Reading an antibody interface on a Rhizobium DUF982 protein

A histidine, set in a loop between a lysine and a glycine, marks the centre of this site on the DUF982 domain-containing protein from Rhizobium. Helices flank the loop, and the binder is an antibody Fv. Nothing here is measured in an experiment: both the structures and the effects on binding are computed predictions.

Target sequence: MAVIRVDFGVTWSAPVHVRVGNGIRQEISGPDAALECLKHRWPEKRCELYAQARQLCLAAVCKHGSLERARQAFVNAAADAKMLA

Starting design: VH: QVQLVQSGAEVKKPGASVKVSCKASGYDIANEATNWMRQAPGQGLEWMGWILLRYDVSTYADKFQGRVTFTLDTSISTAYMELSRLRSDDTAVYYCARLGSYTTGFEYWGQGTLVTVSS VL: DVVMTQSPLSLPVTLGQPASISCRSSQSLQDIYGNNYLHWYLQKPGQSPQLLIYLASNRASGVPDRFSGSGSGTDFTLKISRVEAEDVGVYYCMQTWALTLTFGQGTKLEIK

The two are predicted to dock like this:
Amino acid sequence: MAVIRVDFGVTWSAPVHVRVGNGIRQEISGPDAALECLKHRWPEKRCELYAQARQLCLAAVCKHGSLERARQAFVNAAADAKMLA
Amino acid sequence: QVQLVQSGAEVKKPGASVKVSCKASGYDIANEATNWMRQAPGQGLEWMGWILLRYDVSTYADKFQGRVTFTLDTSISTAYMELSRLRSDDTAVYYCARLGSYTTGFEYWGQGTLVTVSS
Amino acid sequence: DVVMTQSPLSLPVTLGQPASISCRSSQSLQDIYGNNYLHWYLQKPGQSPQLLIYLASNRASGVPDRFSGSGSGTDFTLKISRVEAEDVGVYYCMQTWALTLTFGQGTKLEIK
């Protein structure tokens, strides 16, 4: 690999728990996992809160800005999409 | 060790385009954002945007939207900034830069590339 | 965009004397842990900018301890306890709080 991908300690203070439909509750611990969730597990309808979460999580992966600000944006988007578990 | 080495100075006429290169060593350029700044003679620093290939995304500052394009060639570990429809006020030193470990500000800078736009 | 305002823009200083540069942001740069996403750079004549202070108060590697940063929220200060000849250049604050990064106008420090 292997991919040096994500795990260089970029995690926010508390995980965000999400569920897609009747699926297993999933733990999202940082902006990389959040971006995967936003890309692959998000409903088709994607509003302004989705866009804001994506932008802030991308910034956080790039080491711009606050991890907690990105976390809160992801929480807000997940709540709007009815994915908070 | 992280190092950024930029292409040499360029002289262009108004209306042309310029493409500045930034060769990175010491890290995988696909996994870190490459930021671009410029500095007109006697003026301050101005952020132009960033590119992160890992997520296939570029962000451009509003002032440059529509005129600037960032690309990467991972096979030669090189980032590019292309600025089109050049004007005389685009005369500046252009810098590539990368943030240090975890939000520590721009720790790594290229040496700068002077682009002069004159008729 | 977050507007960063530095003062003074020109700072003549006598060798060995202290210097102080102010940076104000149009919105708070502080997160819930108290981190302030404000950084200071020195650009010496003819050189690329170099990082001096990150997250408002932390000295970058190799930066002499006569440089210190302080402040929180919207108001930040860079201090040089005893100015030396090698400190000549333009000082910039820069924020990484927002999606778009912005610099202050710069403060030119020169020896009078």

The prefixes H: and L: mark the binder's heavy and light chains, and residues without a prefix belong to the target. Numbering runs sequentially along each chain, not by an antibody scheme.

In the starting model, H:Glu32 forms a salt bridge with Lys63, while H:Trp50, H:Leu99 and L:Leu101 surround His64. CDR-H2 lies against the helix ending at Cys62, and the light chain covers Gly65, Ser66, Glu68 and Arg69. Each mutant is made from, and compared with, the best design so far, called the parent.

1. Q: What happens on changing H:threonine 103 to aspartate in CDR-H3 and L:tyrosine 37 to phenylalanine in CDR-L1? A: The modelled interface improves, and this mutant becomes the parent. L:Phe37 keeps the ring's packing against Gly65 and Ser66 without the hydroxyl. H:Asp103, like the threonine, only grazes Lys63 and Gly65, though its negative charge may suit the nearby lysine. Next door, H:Tyr102 gains a hydrogen bond to the His64 backbone. This pair alone cannot show which mutation helps.

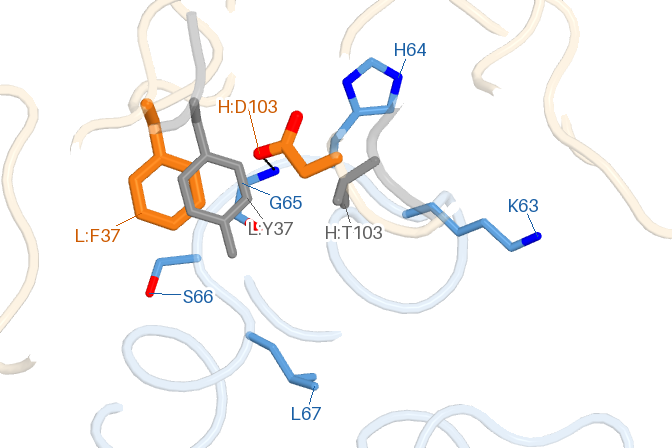
L:tyrosine 37 to phenylalanine and H:threonine 103 to aspartate beside Lys63 through Leu67, with old side chains gray, new ones orange and target residues blue. Dashes in these pictures mark polar contacts in a single prediction; a bond that most other predictions lack is treated as absent in the text.

2. Q: What follows from changing L:phenylalanine 37 to glutamine? A: The modelled interface deteriorates sharply, so the parent stays. The ring rests on Gly65 and Ser66, whereas the mutant cannot be placed reliably on the target. Glycine leaves its backbone open to a flat partner, and a flexible, polar glutamine is probably a poor substitute for one.

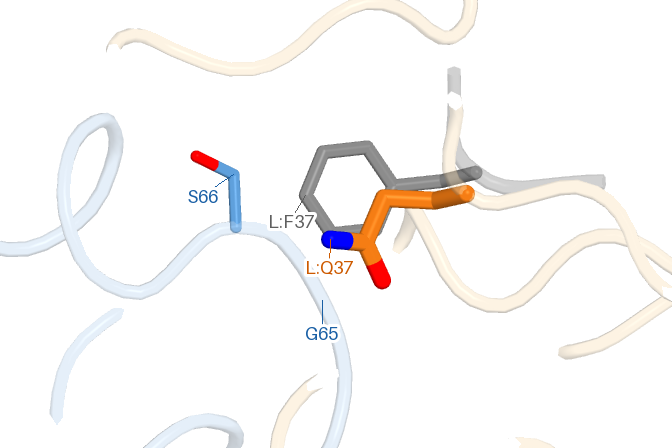
L:phenylalanine 37 to glutamine near Gly65 and Ser66, with the mutant laid onto the parent's pose.

3. Q: How does the design respond to changing H:tyrosine 102 to serine in CDR-H3? A: There is a large deterioration in the modelled interface, and the tyrosine is retained. It lies against Val10, Ala60, Lys63 and Leu67 and hydrogen bonds to the backbone of His64 and Gly65. Serine holds no consistent contact. It also has a hydroxyl, but apparently lacks the reach and surface to span this part of the site.

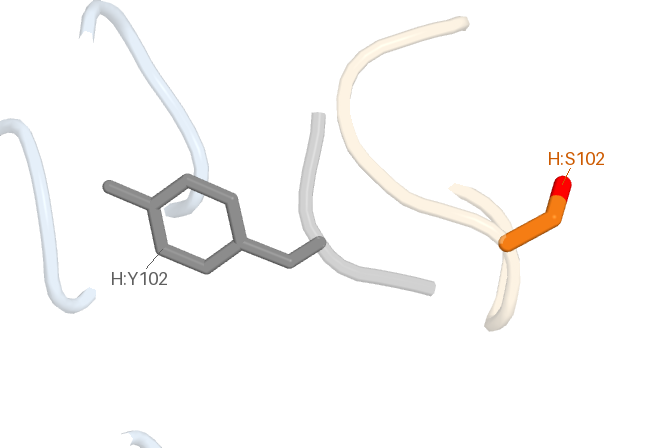
H:tyrosine 102 to serine, with the parent laid onto the mutant's pose.

4. Q: What about changing H:tyrosine 102 to glutamine along with L:tryptophan 97 to glutamate in CDR-L3? A: The modelled interface deteriorates severely, and neither is kept. Besides the tyrosine's network, the parent has L:Trp97 lying against Arg69 and making a backbone hydrogen bond to it. Glutamate could in principle pair with arginine, but the mutant has no trustworthy placement. Losing two aromatic surfaces is a plausible cause, with each one's share unknown.

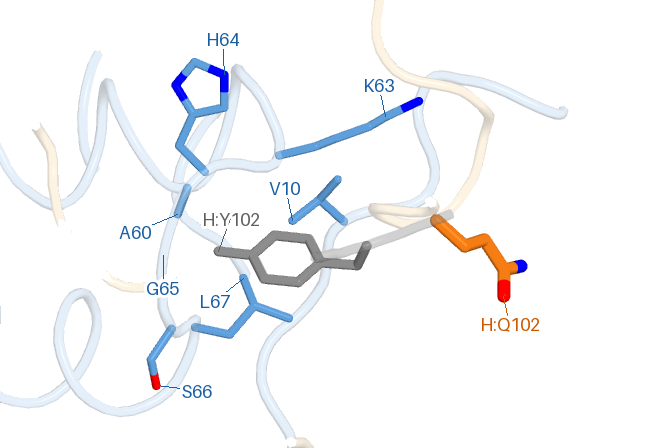
H:tyrosine 102 to glutamine, shown with Val10, Ala60 and Lys63 through Leu67.

5. Q: What comes of changing H:tyrosine 55 to glycine in CDR-H2 and L:tryptophan 97 to phenylalanine? A: The parent stays, as the modelled interface deteriorates greatly. H:Tyr55 hydrogen bonds to Asp32 and touches both it and Val61, which glycine has no side chain to do. Phenylalanine offers Arg69 a smaller ring than tryptophan does. The mutant's position on the target is uncertain, and either loss could be responsible.

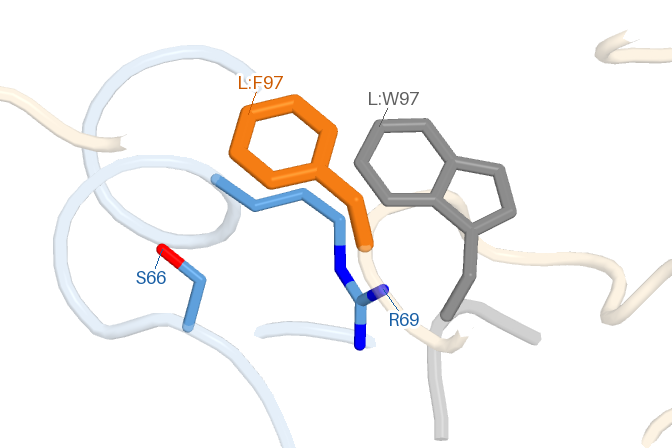
L:tryptophan 97 to phenylalanine beside Ser66 and Arg69.

6. Q: What is the effect of changing H:alanine 33 to aspartate in CDR-H1 and H:aspartate 103 to glutamate? A: The modelled interface deteriorates steeply, and both are dropped. In the parent, H:Ala33 sits against Cys62 and H:Asp103 just brushes Lys63 and Gly65. No dependable arrangement emerges for the mutant. Burying a charge against cysteine may be costly, although the longer acid in CDR-H3 could also interfere.

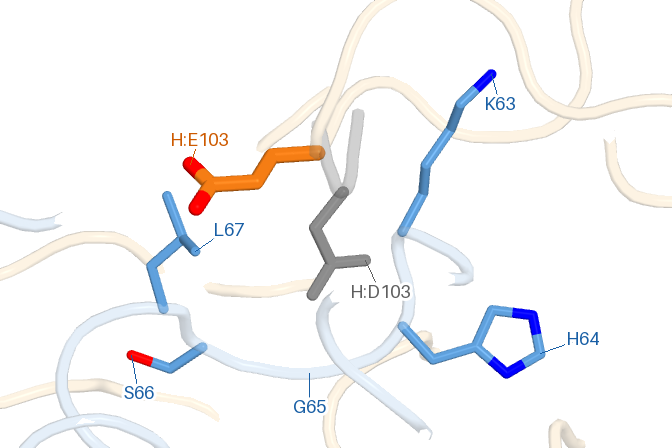
H:aspartate 103 to glutamate, shown with Lys63 through Leu67.

7. Q: How does the mutant fare after changing H:arginine 54 to tryptophan in CDR-H2 and L:phenylalanine 37 to asparagine? A: Its modelled interface deteriorates heavily, leaving the parent in place. H:Arg54 leans on Phe8 and L:Phe37 covers Gly65 and Ser66, but their replacements cannot be located with confidence. The result echoes mutant 2, where an amide also replaces the light-chain ring, though the tryptophan may contribute.

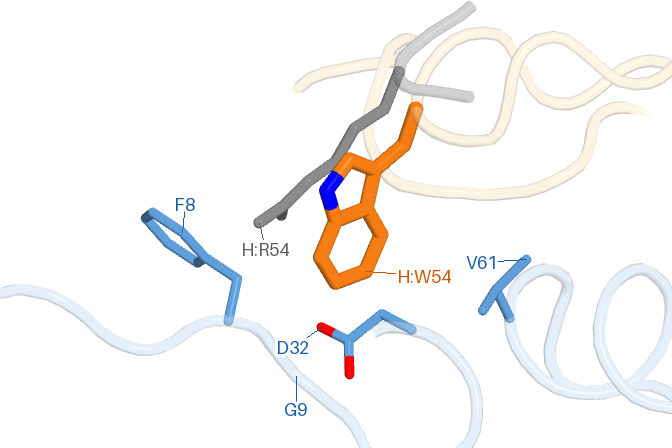
H:arginine 54 to tryptophan near Phe8, Gly9, Asp32 and Val61, with the mutant laid onto the parent's pose.

8. Q: What follows from changing H:threonine 104 to arginine in CDR-H3? A: The modelled interface improves, and the arginine is carried forward. Neither residue touches the target consistently, so direct contact does not explain the gain. His64 does change partners, losing H:Trp50 and H:Leu99 while gaining packing from H:Tyr102 and L:Thr96 and a backbone hydrogen bond from L:Ala98. The effect may be an indirect one on how the binder's loops sit.

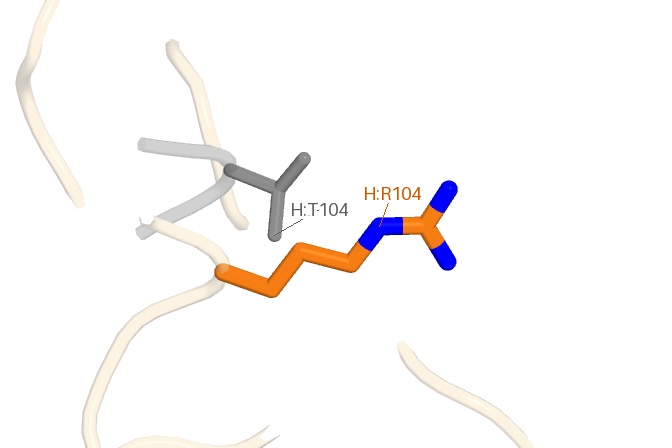
H:threonine 104 to arginine, with no target residue near enough to draw.

9. Q: What happens on changing H:tryptophan 50 to tyrosine in CDR-H2? A: The modelled interface deteriorates, so tryptophan stays. Tyrosine keeps the contact with Cys62 and adds His64, but L:Leu99 comes away from Leu58 and Ala59. The larger ring may better support the way the two chains meet this helix. An extra contact at the mutated position is no guarantee of a gain overall.

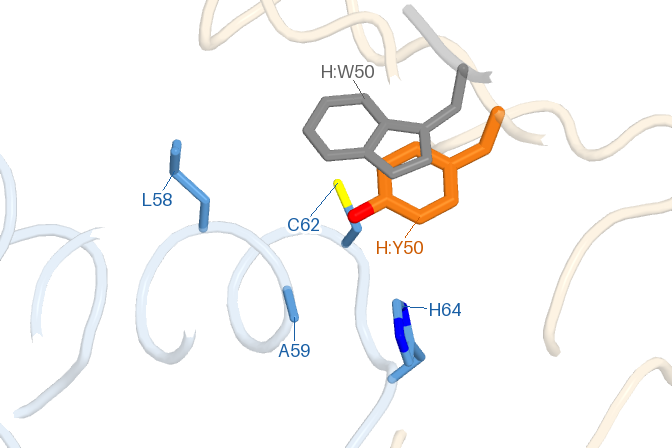
H:tryptophan 50 to tyrosine among Leu58, Ala59, Cys62 and His64.

10. Q: What about changing H:leucine 99 to isoleucine in CDR-H3 and L:tyrosine 33 to aspartate in CDR-L1? A: Together they improve the modelled interface and give the new parent. H:Ile99 rests against Lys63 as leucine does, while L:Asp33 scarcely reaches Glu68, which the tyrosine lies against. These contacts do not account for the result, especially with one acid now near another, and neither mutation can be credited alone.

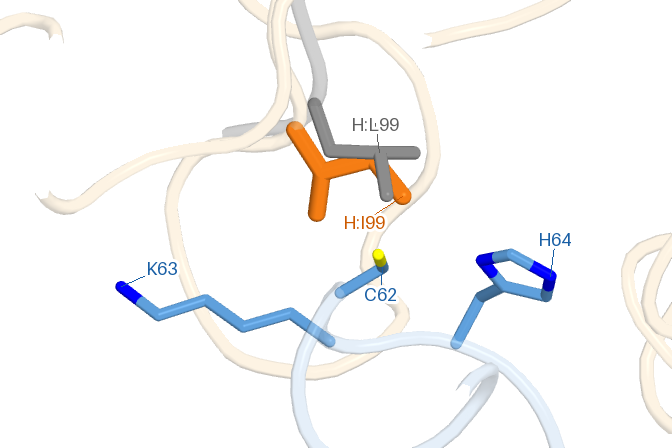
H:leucine 99 to isoleucine beside Cys62, Lys63 and His64.

11. Q: What comes of changing H:aspartate 28 to asparagine in CDR-H1 and H:aspartate 103 to threonine? A: The modelled interface deteriorates, and the pair is set aside. Neither H:Asp28 nor its replacement has a lasting target contact. In this parent, however, H:Asp103 touches His64, makes a backbone-to-backbone hydrogen bond with Lys63 and hydrogen bonds to the Gly65 backbone. Threonine merely skims Lys63, making this mutation the likelier cause.

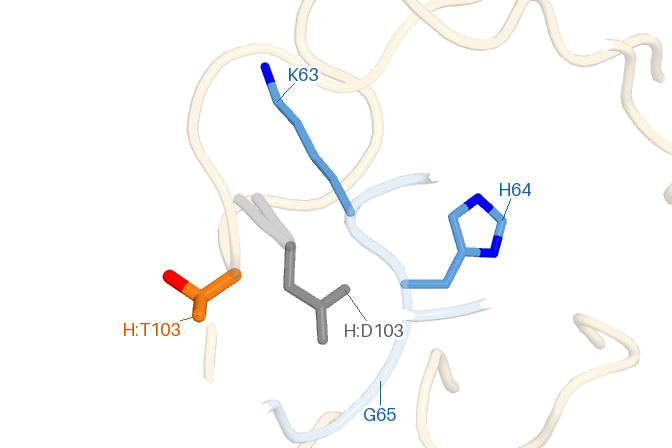
H:aspartate 103 to threonine beside Lys63, His64 and Gly65.

12. Q: What is the effect of changing H:isoleucine 99 to proline together with H:aspartate 103 to threonine? A: The parent is retained because the modelled interface deteriorates. Proline preserves isoleucine's contact with Lys63, while threonine again gives up the aspartate's hold on the target loop. That shared loss suggests a shared cause, though proline may also constrain the CDR-H3 backbone.

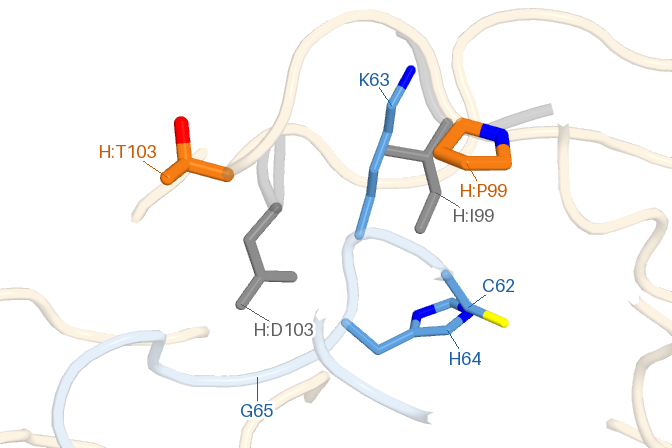
H:isoleucine 99 to proline and H:aspartate 103 to threonine, shown with Cys62 through Gly65.

13. Q: How does the design respond to changing H:arginine 54 to tyrosine and, in CDR-L3, L:leucine 99 to histidine? A: The modelled interface holds about level, and the parent stays. H:Tyr54 keeps the contact with Phe8 and adds Val6. L:His99 still touches Gln55 and now hydrogen bonds to it, but lacks leucine's packing against Leu58 and Ala59 and its backbone hydrogen bond to His64. Gains and losses may roughly cancel.

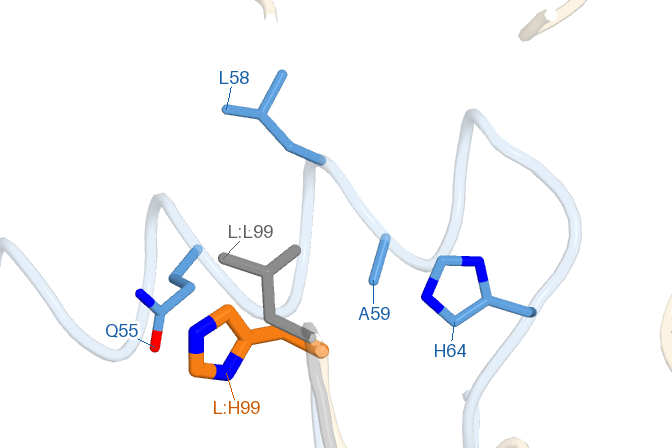
L:leucine 99 to histidine among Gln55, Leu58, Ala59 and His64.

14. Q: What happens on changing only H:aspartate 103 to threonine? A: The modelled interface deteriorates, so aspartate remains. The hydrogen bonds to Lys63 and Gly65 and the contact with His64 give way to a faint touch on Lys63, and L:Leu99 also loses Leu58, Ala59 and His64. This isolates the mutation shared by mutants 11 and 12. A short carboxylate seems well suited to accepting a hydrogen bond from the loop's backbone.

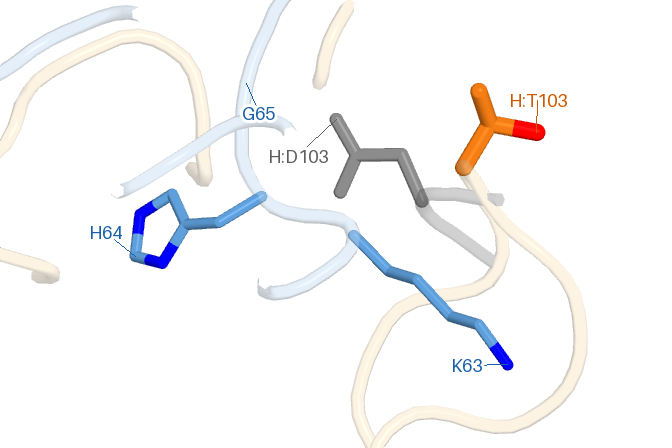
H:aspartate 103 to threonine, shown with Lys63, His64 and Gly65.

15. Q: What follows from changing H:glutamate 32 to tyrosine in CDR-H1 and H:isoleucine 99 to proline? A: Neither is carried forward, as the modelled interface deteriorates. Tyrosine touches Lys63 and Asp7 and hydrogen bonds to the latter, but glutamate's salt bridge with Lys63 is gone. Proline still meets the lysine, while H:Asp103 loses its bond to Gly65. The missing charge pair may matter, but proline's part cannot be separated.

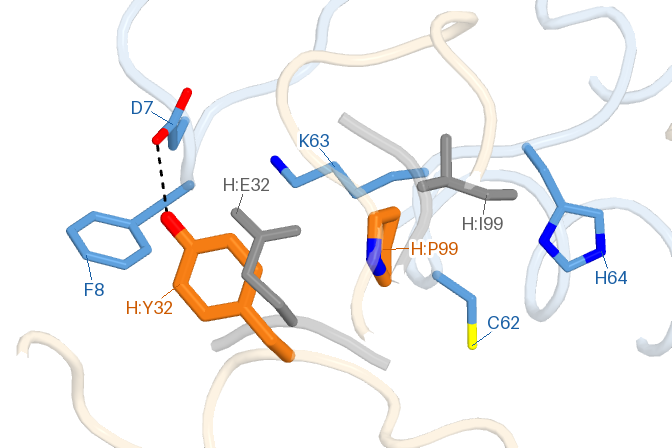
H:glutamate 32 to tyrosine and H:isoleucine 99 to proline near Asp7, Phe8 and Cys62 through His64.

16. Q: What about changing H:leucine 52 to tyrosine in CDR-H2 and H:tyrosine 102 to serine? A: The modelled interface deteriorates by a wide margin, and the parent stands. H:Tyr52 covers Val61 and Cys62 just as leucine does. H:Ser102 keeps none of the tyrosine's contacts, and neighbouring H:Asp103 loses its hydrogen bonds and packing too. Given mutant 3, the serine is probably enough to explain the result.

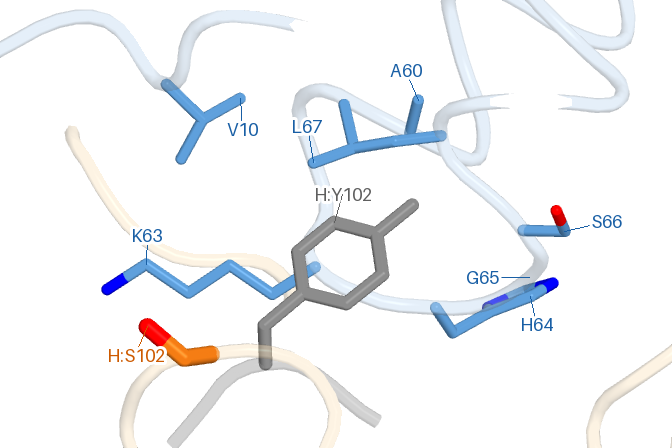
H:tyrosine 102 to serine, shown with Val10, Ala60 and Lys63 through Leu67.

Mutant 10 ranks highest in the series. It differs from the start at H:Ile99, H:Asp103, H:Arg104, L:Asp33 and L:Phe37. Its modelled interface is greatly improved over the starting one and is predicted with moderate confidence.

Final design: VH: QVQLVQSGAEVKKPGASVKVSCKASGYDIANEATNWMRQAPGQGLEWMGWILLRYDVSTYADKFQGRVTFTLDTSISTAYMELSRLRSDDTAVYYCARIGSYDRGFEYWGQGTLVTVSS VL: DVVMTQSPLSLPVTLGQPASISCRSSQSLQDIDGNNFLHWYLQKPGQSPQLLIYLASNRASGVPDRFSGSGSGTDFTLKISRVEAEDVGVYYCMQTWALTLTFGQGTKLEIK

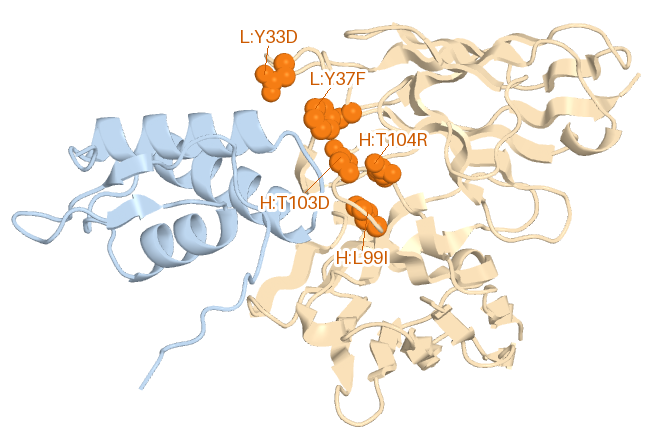
The whole final complex, with the target pale blue, the binder pale orange and the side chains that differ from the start as orange spheres.

The predictions favor a binder that encloses the loop from Lys63 to Ser66 and hydrogen bonds to its backbone. Single mutations give the clearest preferences: a tyrosine at H:102 to span the loop and its surroundings, an aspartate at H:103 to meet the backbone, and an aromatic ring at L:37 over Gly65 and Ser66. They also favor tryptophan over tyrosine at H:50, beside Cys62, and arginine over threonine at H:104, although that residue has no stable target contact.

Paired mutations give more tentative support to an acid at H:32 for Lys63, a small uncharged residue at H:33 against Cys62, and aromatic side chains at H:55 and L:97 for the flanking helices. H:54 and L:99 appear to allow some variation, at least together. Above all, the predictions argue against replacing the rings at H:102 and L:37 with smaller polar side chains.